# Side-chain changes in a minibinder against a Pedobacter DUF190 protein

The target, a DUF190 domain-containing protein from Pedobacter, possibly a single domain of it: METTFSICVTLNLKKKKLPYGKFSLGREKALSMEIFSMLKGKNGDGHPCAIQMELSQEIAGLPVPISMIYCSLEELKENVAVISREIFRIAQLEEGDIIPLQ

The starting design, a 70-residue minibinder: DDEIIKEIEKNPELIQAIIITLRTFLETFREKKANKKILKKYESFLKFSKKFSGNKEIKKLYKEIIKAFQ

Predicted structure:
Amino acid sequence: METTFSICVTLNLKKKKLPYGKFSLGREKALSMEIFSMLKGKNGDGHPCAIQMELSQEIAGLPVPISMIYCSLEELKENVAVISREIFRIAQLEEGDIIPLQ
Amino acid sequence: DDEIIKEIEKNPELIQAIIITLRTFLETFREKKANKKILKKYESFLKFSKKFSGNKEIKKLYKEIIKAFQ
């Protein structure tokens, strides 16, 4: 069964919600959760912000939310830098993967 | 939707966030040498950002990213 992890970013404008982007993190849950833990934001109802960032797992085309934070625009700017850096790091690791023996 | 695009274009902080996201992606690519799979990981954001190509910096950065992966 194929699975992938992504960070899904949504902008909550006054009367509209806009998908900002979906950033694929790959197939490894532990690494994806580590990356998500680096993001700045708040869980739930303390000081809700306009921007939702959600860690999601897609299993056979079905999205399953794992974790969610809400952040400000300033925090979004910092978070996208982390996401970009870590996605490129993952791509370099995938190039070095060893094909497992049976 | 044109109304939503116009609303975002009038918000300098949202435009700056899009620009920073594009610039960060391009700069990270130049530093770390990415493969074509990286473009796919950003695909939905790149489609979103393309809607704001009326902004000169967004248009420039988008084109540079696409060129870098050809």
């Amino acid at each position: 069964m194929e699975t992938t992890f992504s960070i899904c970013v949504t902008l909550n404008l006054k009367k509209k919600k806009l998908p900002y982007g979906k950033f694929s993190l790959g197939r490894e849950k532990a690494l994806s959760m580590e990356i998500f833990s680096m993001l700045k934001g708040k869980n739930g109802d303390g000081h809700p912000c306009a921007i939702q960032m959600e860690l999601s797992q897609e299993i056979a085309g079905l999205p399953v939310p794992i974790s969610m934070i809400y952040c400000s625009l300033e925090e979004l700017k910092e978070n996208v830098a982390v996401i970009s850096r870590e996605i490129f790091r993952i791509a370099q690791l995938e190039e070095g993967d060893i094909i497992p023996l049976q | 939707d044109d109304e939503i695009i116009k609303e975002i274009e009038k918000n300098p902080e949202l435009i700056q966030a899009i620009i920073i996201t594009l610039r960060t992606f391009l700069e990270t690519f130049r530093e770390k040498k990415a493969n074509k799979k990286i473009l796919k990981k950003y695909e939905s954001f790149l489609k979103f950002s393309k809607k704001f190509s009326g902004n000169k910096e967004i248009k420039k950065l988008y084109k540079e990213i696409i060129k870098a992966f050809q």

The site joined a helical surface of the target, from Leu73 to Glu95, to strands and loops carrying Leu11, Leu13, Tyr20 and Phe23. The binder's first helix lay near target Lys16, its second ran from Leu73 toward Phe88, and its third returned past Ile87 to Tyr20.

All structures here were modelled, so every effect on binding is a prediction rather than a measurement. Each mutant was made from the incumbent, the best binder so far, and replaced it only if predicted to bind better.

## The strand edge and the second helix

K32N with S44T likely made the binder neither tighter nor looser. Binder Asn32 rested on target Phe88 as lysine had. Binder Thr44 kept serine's hydrogen bond to the backbone of target Lys22 and added packing there, without apparent benefit.

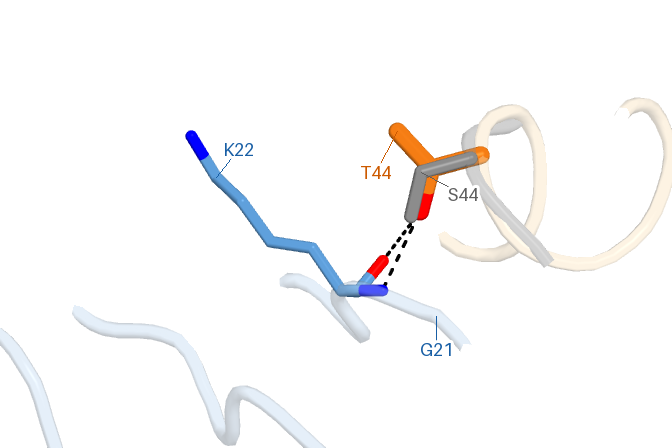
S44T beside target Gly21 and Lys22, with the old side chain gray, the new one orange and target residues blue. Throughout, dashed lines are the polar contacts of just the one model drawn; the text counts only contacts that most of the models share.

Introduced together, A17E and F48N severely compromised predicted affinity. Binder Ala17 had made a backbone hydrogen bond to target Tyr20; glutamate instead lay against target Ile51 and Leu73, plausibly poor surroundings for a charge. Binder Asn48 hydrogen-bonded to the Tyr20 backbone but lacked phenylalanine's broad nonpolar face.

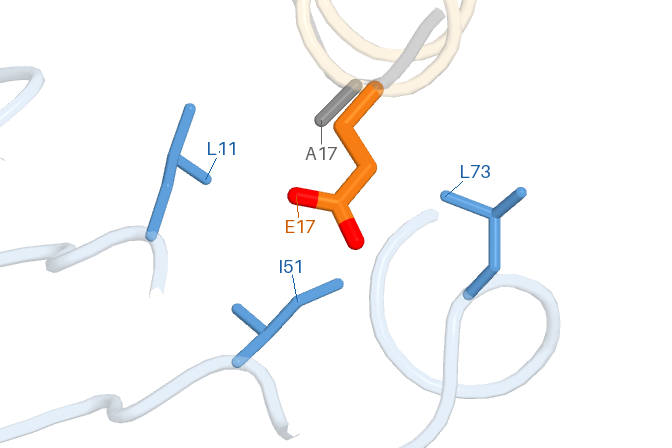
A17E near target Leu11, Ile51 and Leu73, with the old binder laid onto the new pose.

The computed outcome of L14I with I20M was no real change in binding. Binder residue 14 traded target Leu11 for Leu73, while Met20 lost isoleucine's steady contact with target Lys77. Neither original contact seemed essential.

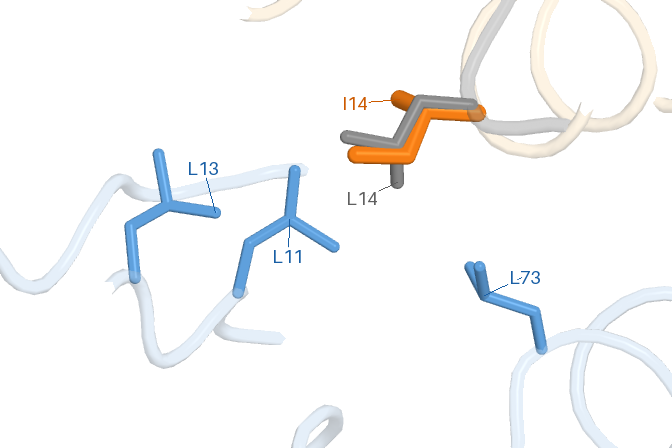
L14I among target Leu11, Leu13 and Leu73.

## Around the target's long helix

T24L with F25Y likely made a far looser binder. Binder Leu24 added target Val80 to threonine's contact with Ala81, but Tyr25 left target Phe88 and only grazed Ser84. The extra bulk or the new hydroxyl may have disturbed the fit between helices.

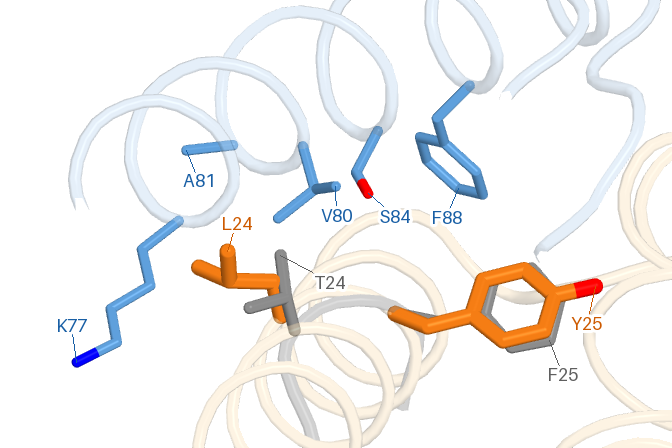
T24L and F25Y facing target Val80, Ala81, Ser84 and Phe88.

E13V and I38L gave a greatly reduced predicted affinity. Binder Val13 kept target Leu73 and reached Glu74. Binder Ile38 had packed against target Ile87 and Phe88, whereas leucine merely brushed Ile87 and Ala91, and binder Phe25 and Phe29 also left Phe88. Equal side-chain size did not ensure equal packing.

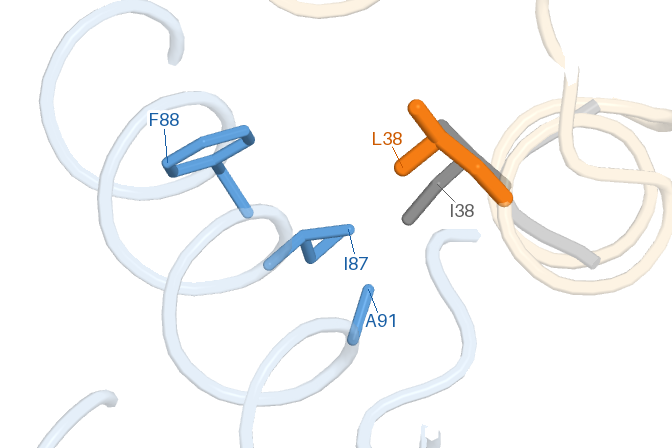
I38L beside target Ile87, Phe88 and Ala91.

The predicted result of T28L with Y42I was essentially unchanged binding. Both original residues had hydrogen-bonded to target Ser84, and neither replacement could. Binder Leu28 packed on Ser84 and Phe88, while Ile42 kept only target Phe23. Binder Phe25 gained contact with Phe23 and Ser84, perhaps compensating.

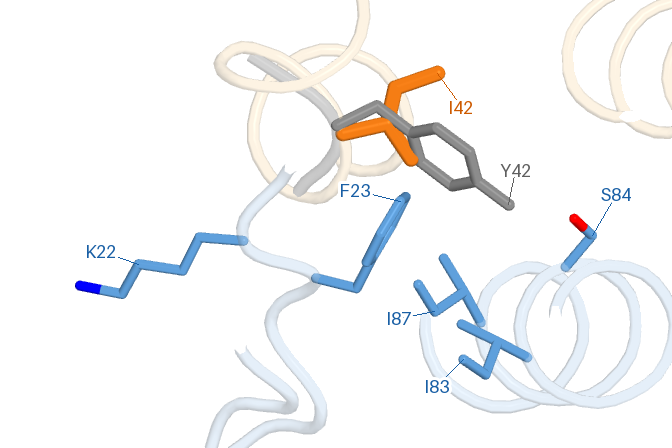
Y42I near target Phe23, Ser84 and Ile87.

I38E with K41R was expected to bind about as tightly as the incumbent. Binder Glu38 kept target Phe88 and exchanged Ile87 for Ala91. Binder Arg41 preserved lysine's salt bridge to target Glu94 and still bonded to the Ser24 backbone. Binder Phe25, Thr28 and Phe29 all left Phe88, so losing those contacts was not necessarily costly.

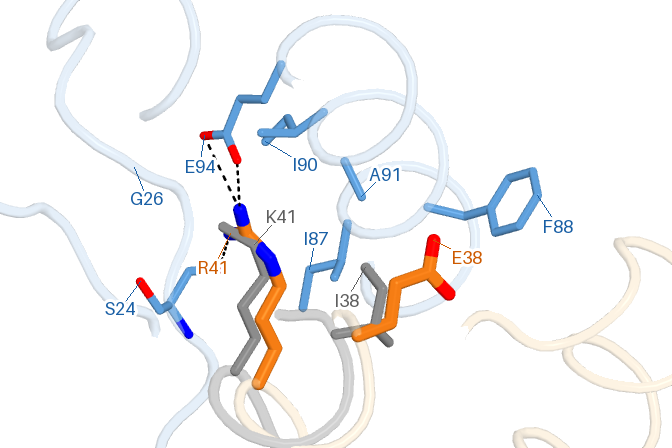
K41R and I38E near target Ser24, Ile87, Phe88, Ala91 and Glu94.

## The binder's amino terminus

With D1H and E3D, predicted affinity was conserved. Binder Asp1 had only skimmed target Lys16, and neither new residue held a steady contact, as expected outside the interface.

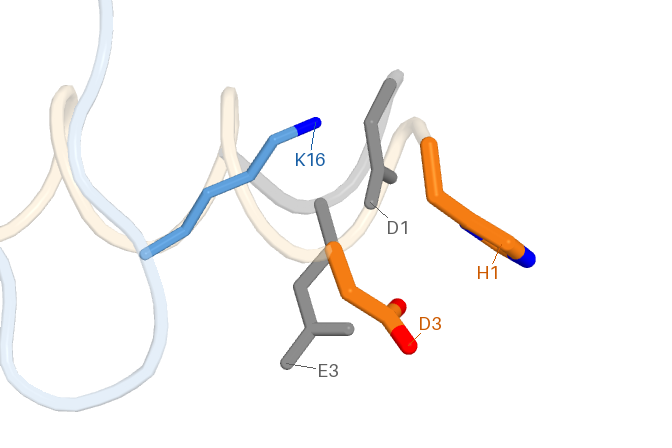
D1H and E3D with target Lys16.

## The aromatic residues of the site

The modelled outcome of T28I with I38M was a loss of binding, so the starting design remained the incumbent. Binder Ile28 gave up the hydrogen bond to target Ser84 and left Phe88, lying on Ala81, Ser84 and Arg85. Binder Met38 swapped target Ile87 for Ser84. Leucine at 28 had also lost that bond without penalty, so altered packing seemed the likelier cause.

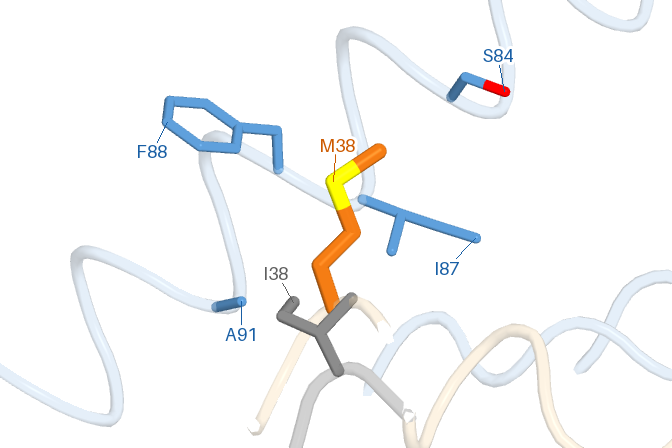
I38M among target Ser84, Ile87, Phe88 and Ala91.

F25R with F45M likely loosened binding greatly. Binder Arg25 left target Phe88 and brought a charged side chain against nonpolar Phe23 and Val80. Binder Met45 lost phenylalanine's packing on target Tyr20 and Phe23, and the whole pose shifted. Either ring may have helped seat the binder.

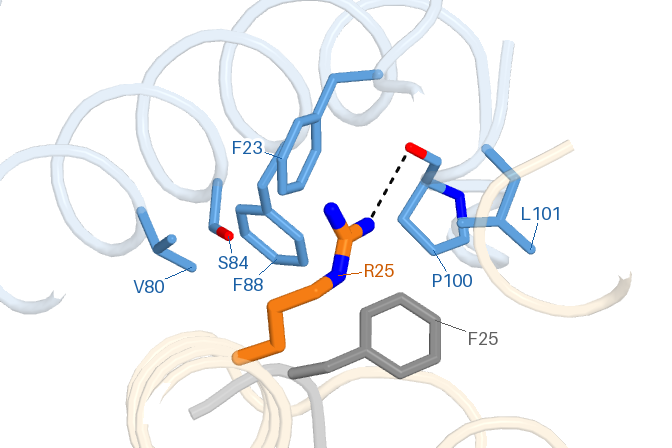
F25R near target Phe23, Val80, Ser84 and Phe88.

F29L and K33N left computed affinity about the same. Binder Leu29 still covered target Phe88, suggesting that an aliphatic side chain sufficed. In the binder's loop, Lys33 had made no lasting contact, and asparagine only grazed that ring.

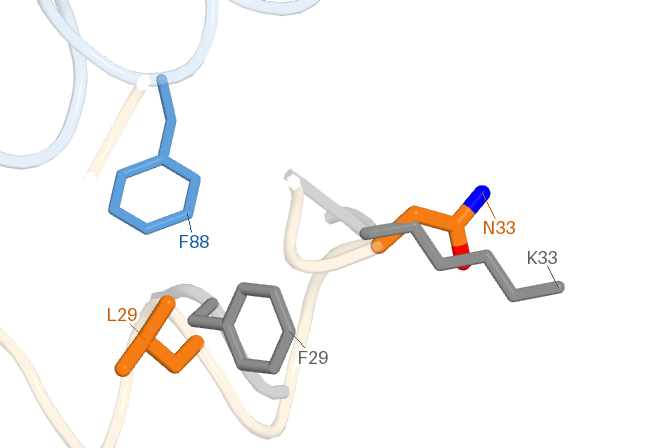
F29L and K33N beside target Phe88.

The predicted consequence of I38P with F45Y was weaker binding. Binder Pro38, which lacked a backbone hydrogen-bond donor, exchanged target Ile87 for Ala91. Binder Tyr45 kept target Phe23 but moved from Tyr20 to Gly21, and binder Ala17 and Thr21 lost their hydrogen bonds to Tyr20. The added hydroxyl may have unsettled this aromatic patch.

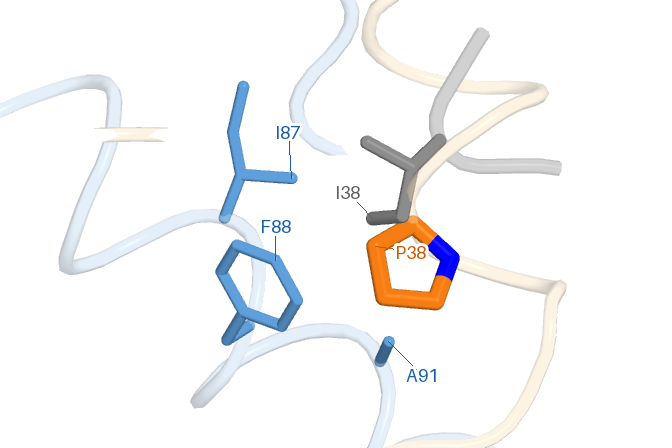
I38P beside target Ile87, Phe88 and Ala91.

## Between target Tyr20 and the helix

A17V with K37R likely neither tightened nor loosened binding. Binder Val17 kept the backbone hydrogen bond to target Tyr20 and added packing on Tyr20, Leu76 and Lys77. Binder residue 37, previously just touching target Glu94, formed a salt bridge with Glu95, but binder Asn35 lost its bond to that glutamate, perhaps offsetting the gain.

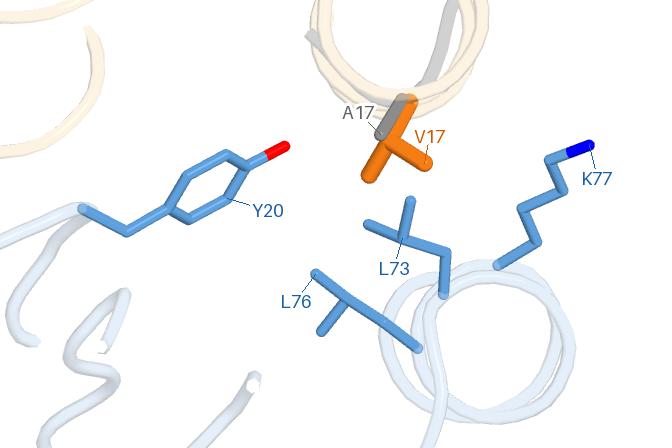
A17V among target Tyr20, Leu73, Leu76 and Lys77.

L14M and I18V compromised predicted affinity. Binder Met14 added target Leu18 to its Leu11 contact, and the smaller Val18 stayed on target Tyr20 while gaining a backbone hydrogen bond. Binder Ile38 left target Ile87, as it had in neutral mutants, so the contacts did not explain the loss.

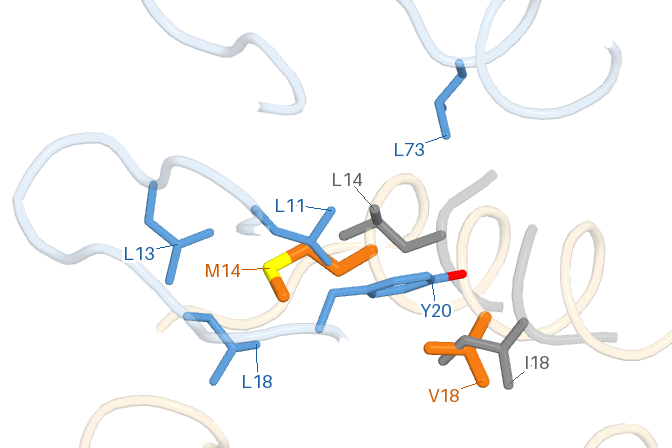
L14M and I18V near target Leu11, Leu18 and Tyr20.

The computed outcome of T21I with K41R was a gain in binding, and this mutant became the incumbent. Binder Thr21 had hydrogen-bonded to target Tyr20 and touched Val80; isoleucine packed against Tyr20 and Leu76. Binder Ala17 lost its Tyr20 bond and met target Ile51, while Arg41 retained the salt bridge to target Glu94. K41R had appeared in a neutral mutant, hinting that nonpolar packing at 21 mattered more, though neither mutation was tested alone.

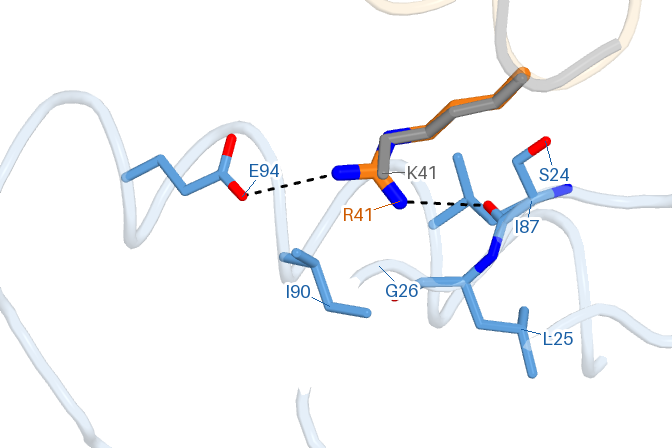
K41R near target Ser24, Ile87 and Glu94.

A17T with I21V likely made a far looser binder than the new incumbent, and was discarded. Binder Ala17 had touched target Ile51, and Ile21 had bridged Tyr20 and Leu76. The mutant could not be placed reliably, so any explanation was tentative: threonine added polarity and valine removed bulk in a largely nonpolar region.

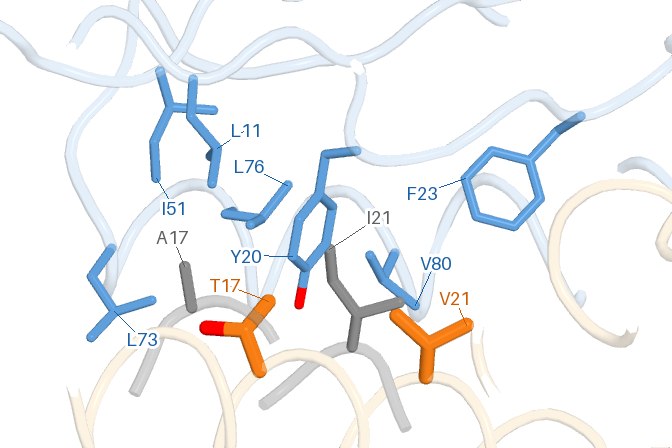
A17T and I21V with target Tyr20, Ile51 and Leu76.

## The two ends of the interface

Introduced into the incumbent, I4D and R41Y improved predicted affinity and were kept. Binder Ile4 had packed on target Lys16 and Leu18; aspartate touched Leu13 and formed a salt bridge with Lys16. Binder Tyr41 replaced arginine's salt bridge to target Glu94 with a hydrogen bond, lost the Ser24 backbone bond, and packed on Ser24, Ile87 and Ala91. Nearer the amino terminus, binder Glu7 gained a bond to the backbone of target Lys14. Charge pairing, ring packing or both could have contributed.

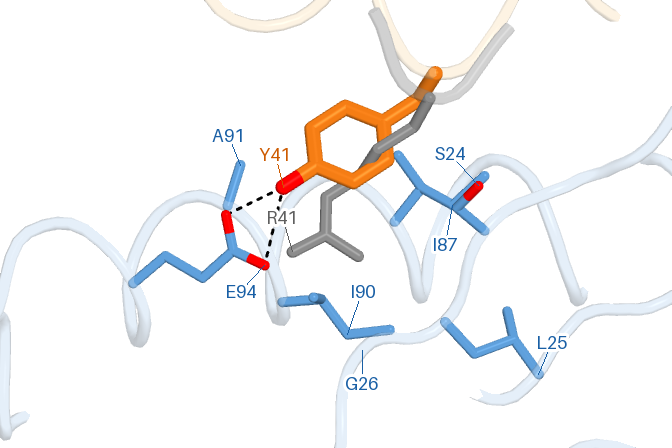
R41Y among target Ser24, Ile87, Ala91 and Glu94.

## What the target wants

The best design carried I4D, T21I and K41Y relative to the start. It had a confidently modelled interface and was predicted to bind far better: DDEDIKEIEKNPELIQAIIIILRTFLETFREKKANKKILKYYESFLKFSKKFSGNKEIKKLYKEIIKAFQ

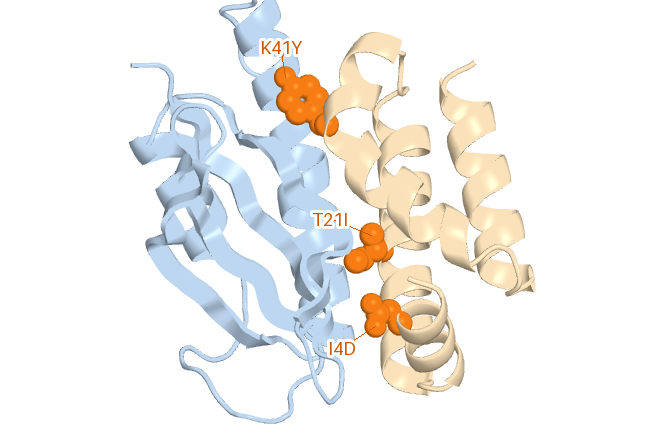
The final complex, with the target pale blue, the binder pale orange and side chains that differ from the start as orange spheres.

The predictions favored a nonpolar center: binder Ile21 against target Tyr20 and Leu76, a small nonpolar residue at 17, Ile18 on Tyr20, and phenylalanines at 25, 45 and 48 over target Val80, Phe23 and Tyr20. At the ends, they favored binder Asp4 opposite target Lys16, and Tyr41 with its ring on target Ile87 and its hydroxyl toward Glu94.

Binder Ile38, against target Ile87 and Phe88, was the safest choice at its position: leucine, methionine and proline appeared in mutants predicted to be weaker, although glutamate was tolerated. The predictions also argued against polar residues at 17, shrinking 18 or 21, and replacing the central phenylalanines, even with tyrosine. Because mutations came in pairs, these preferences remained inferences about individual positions.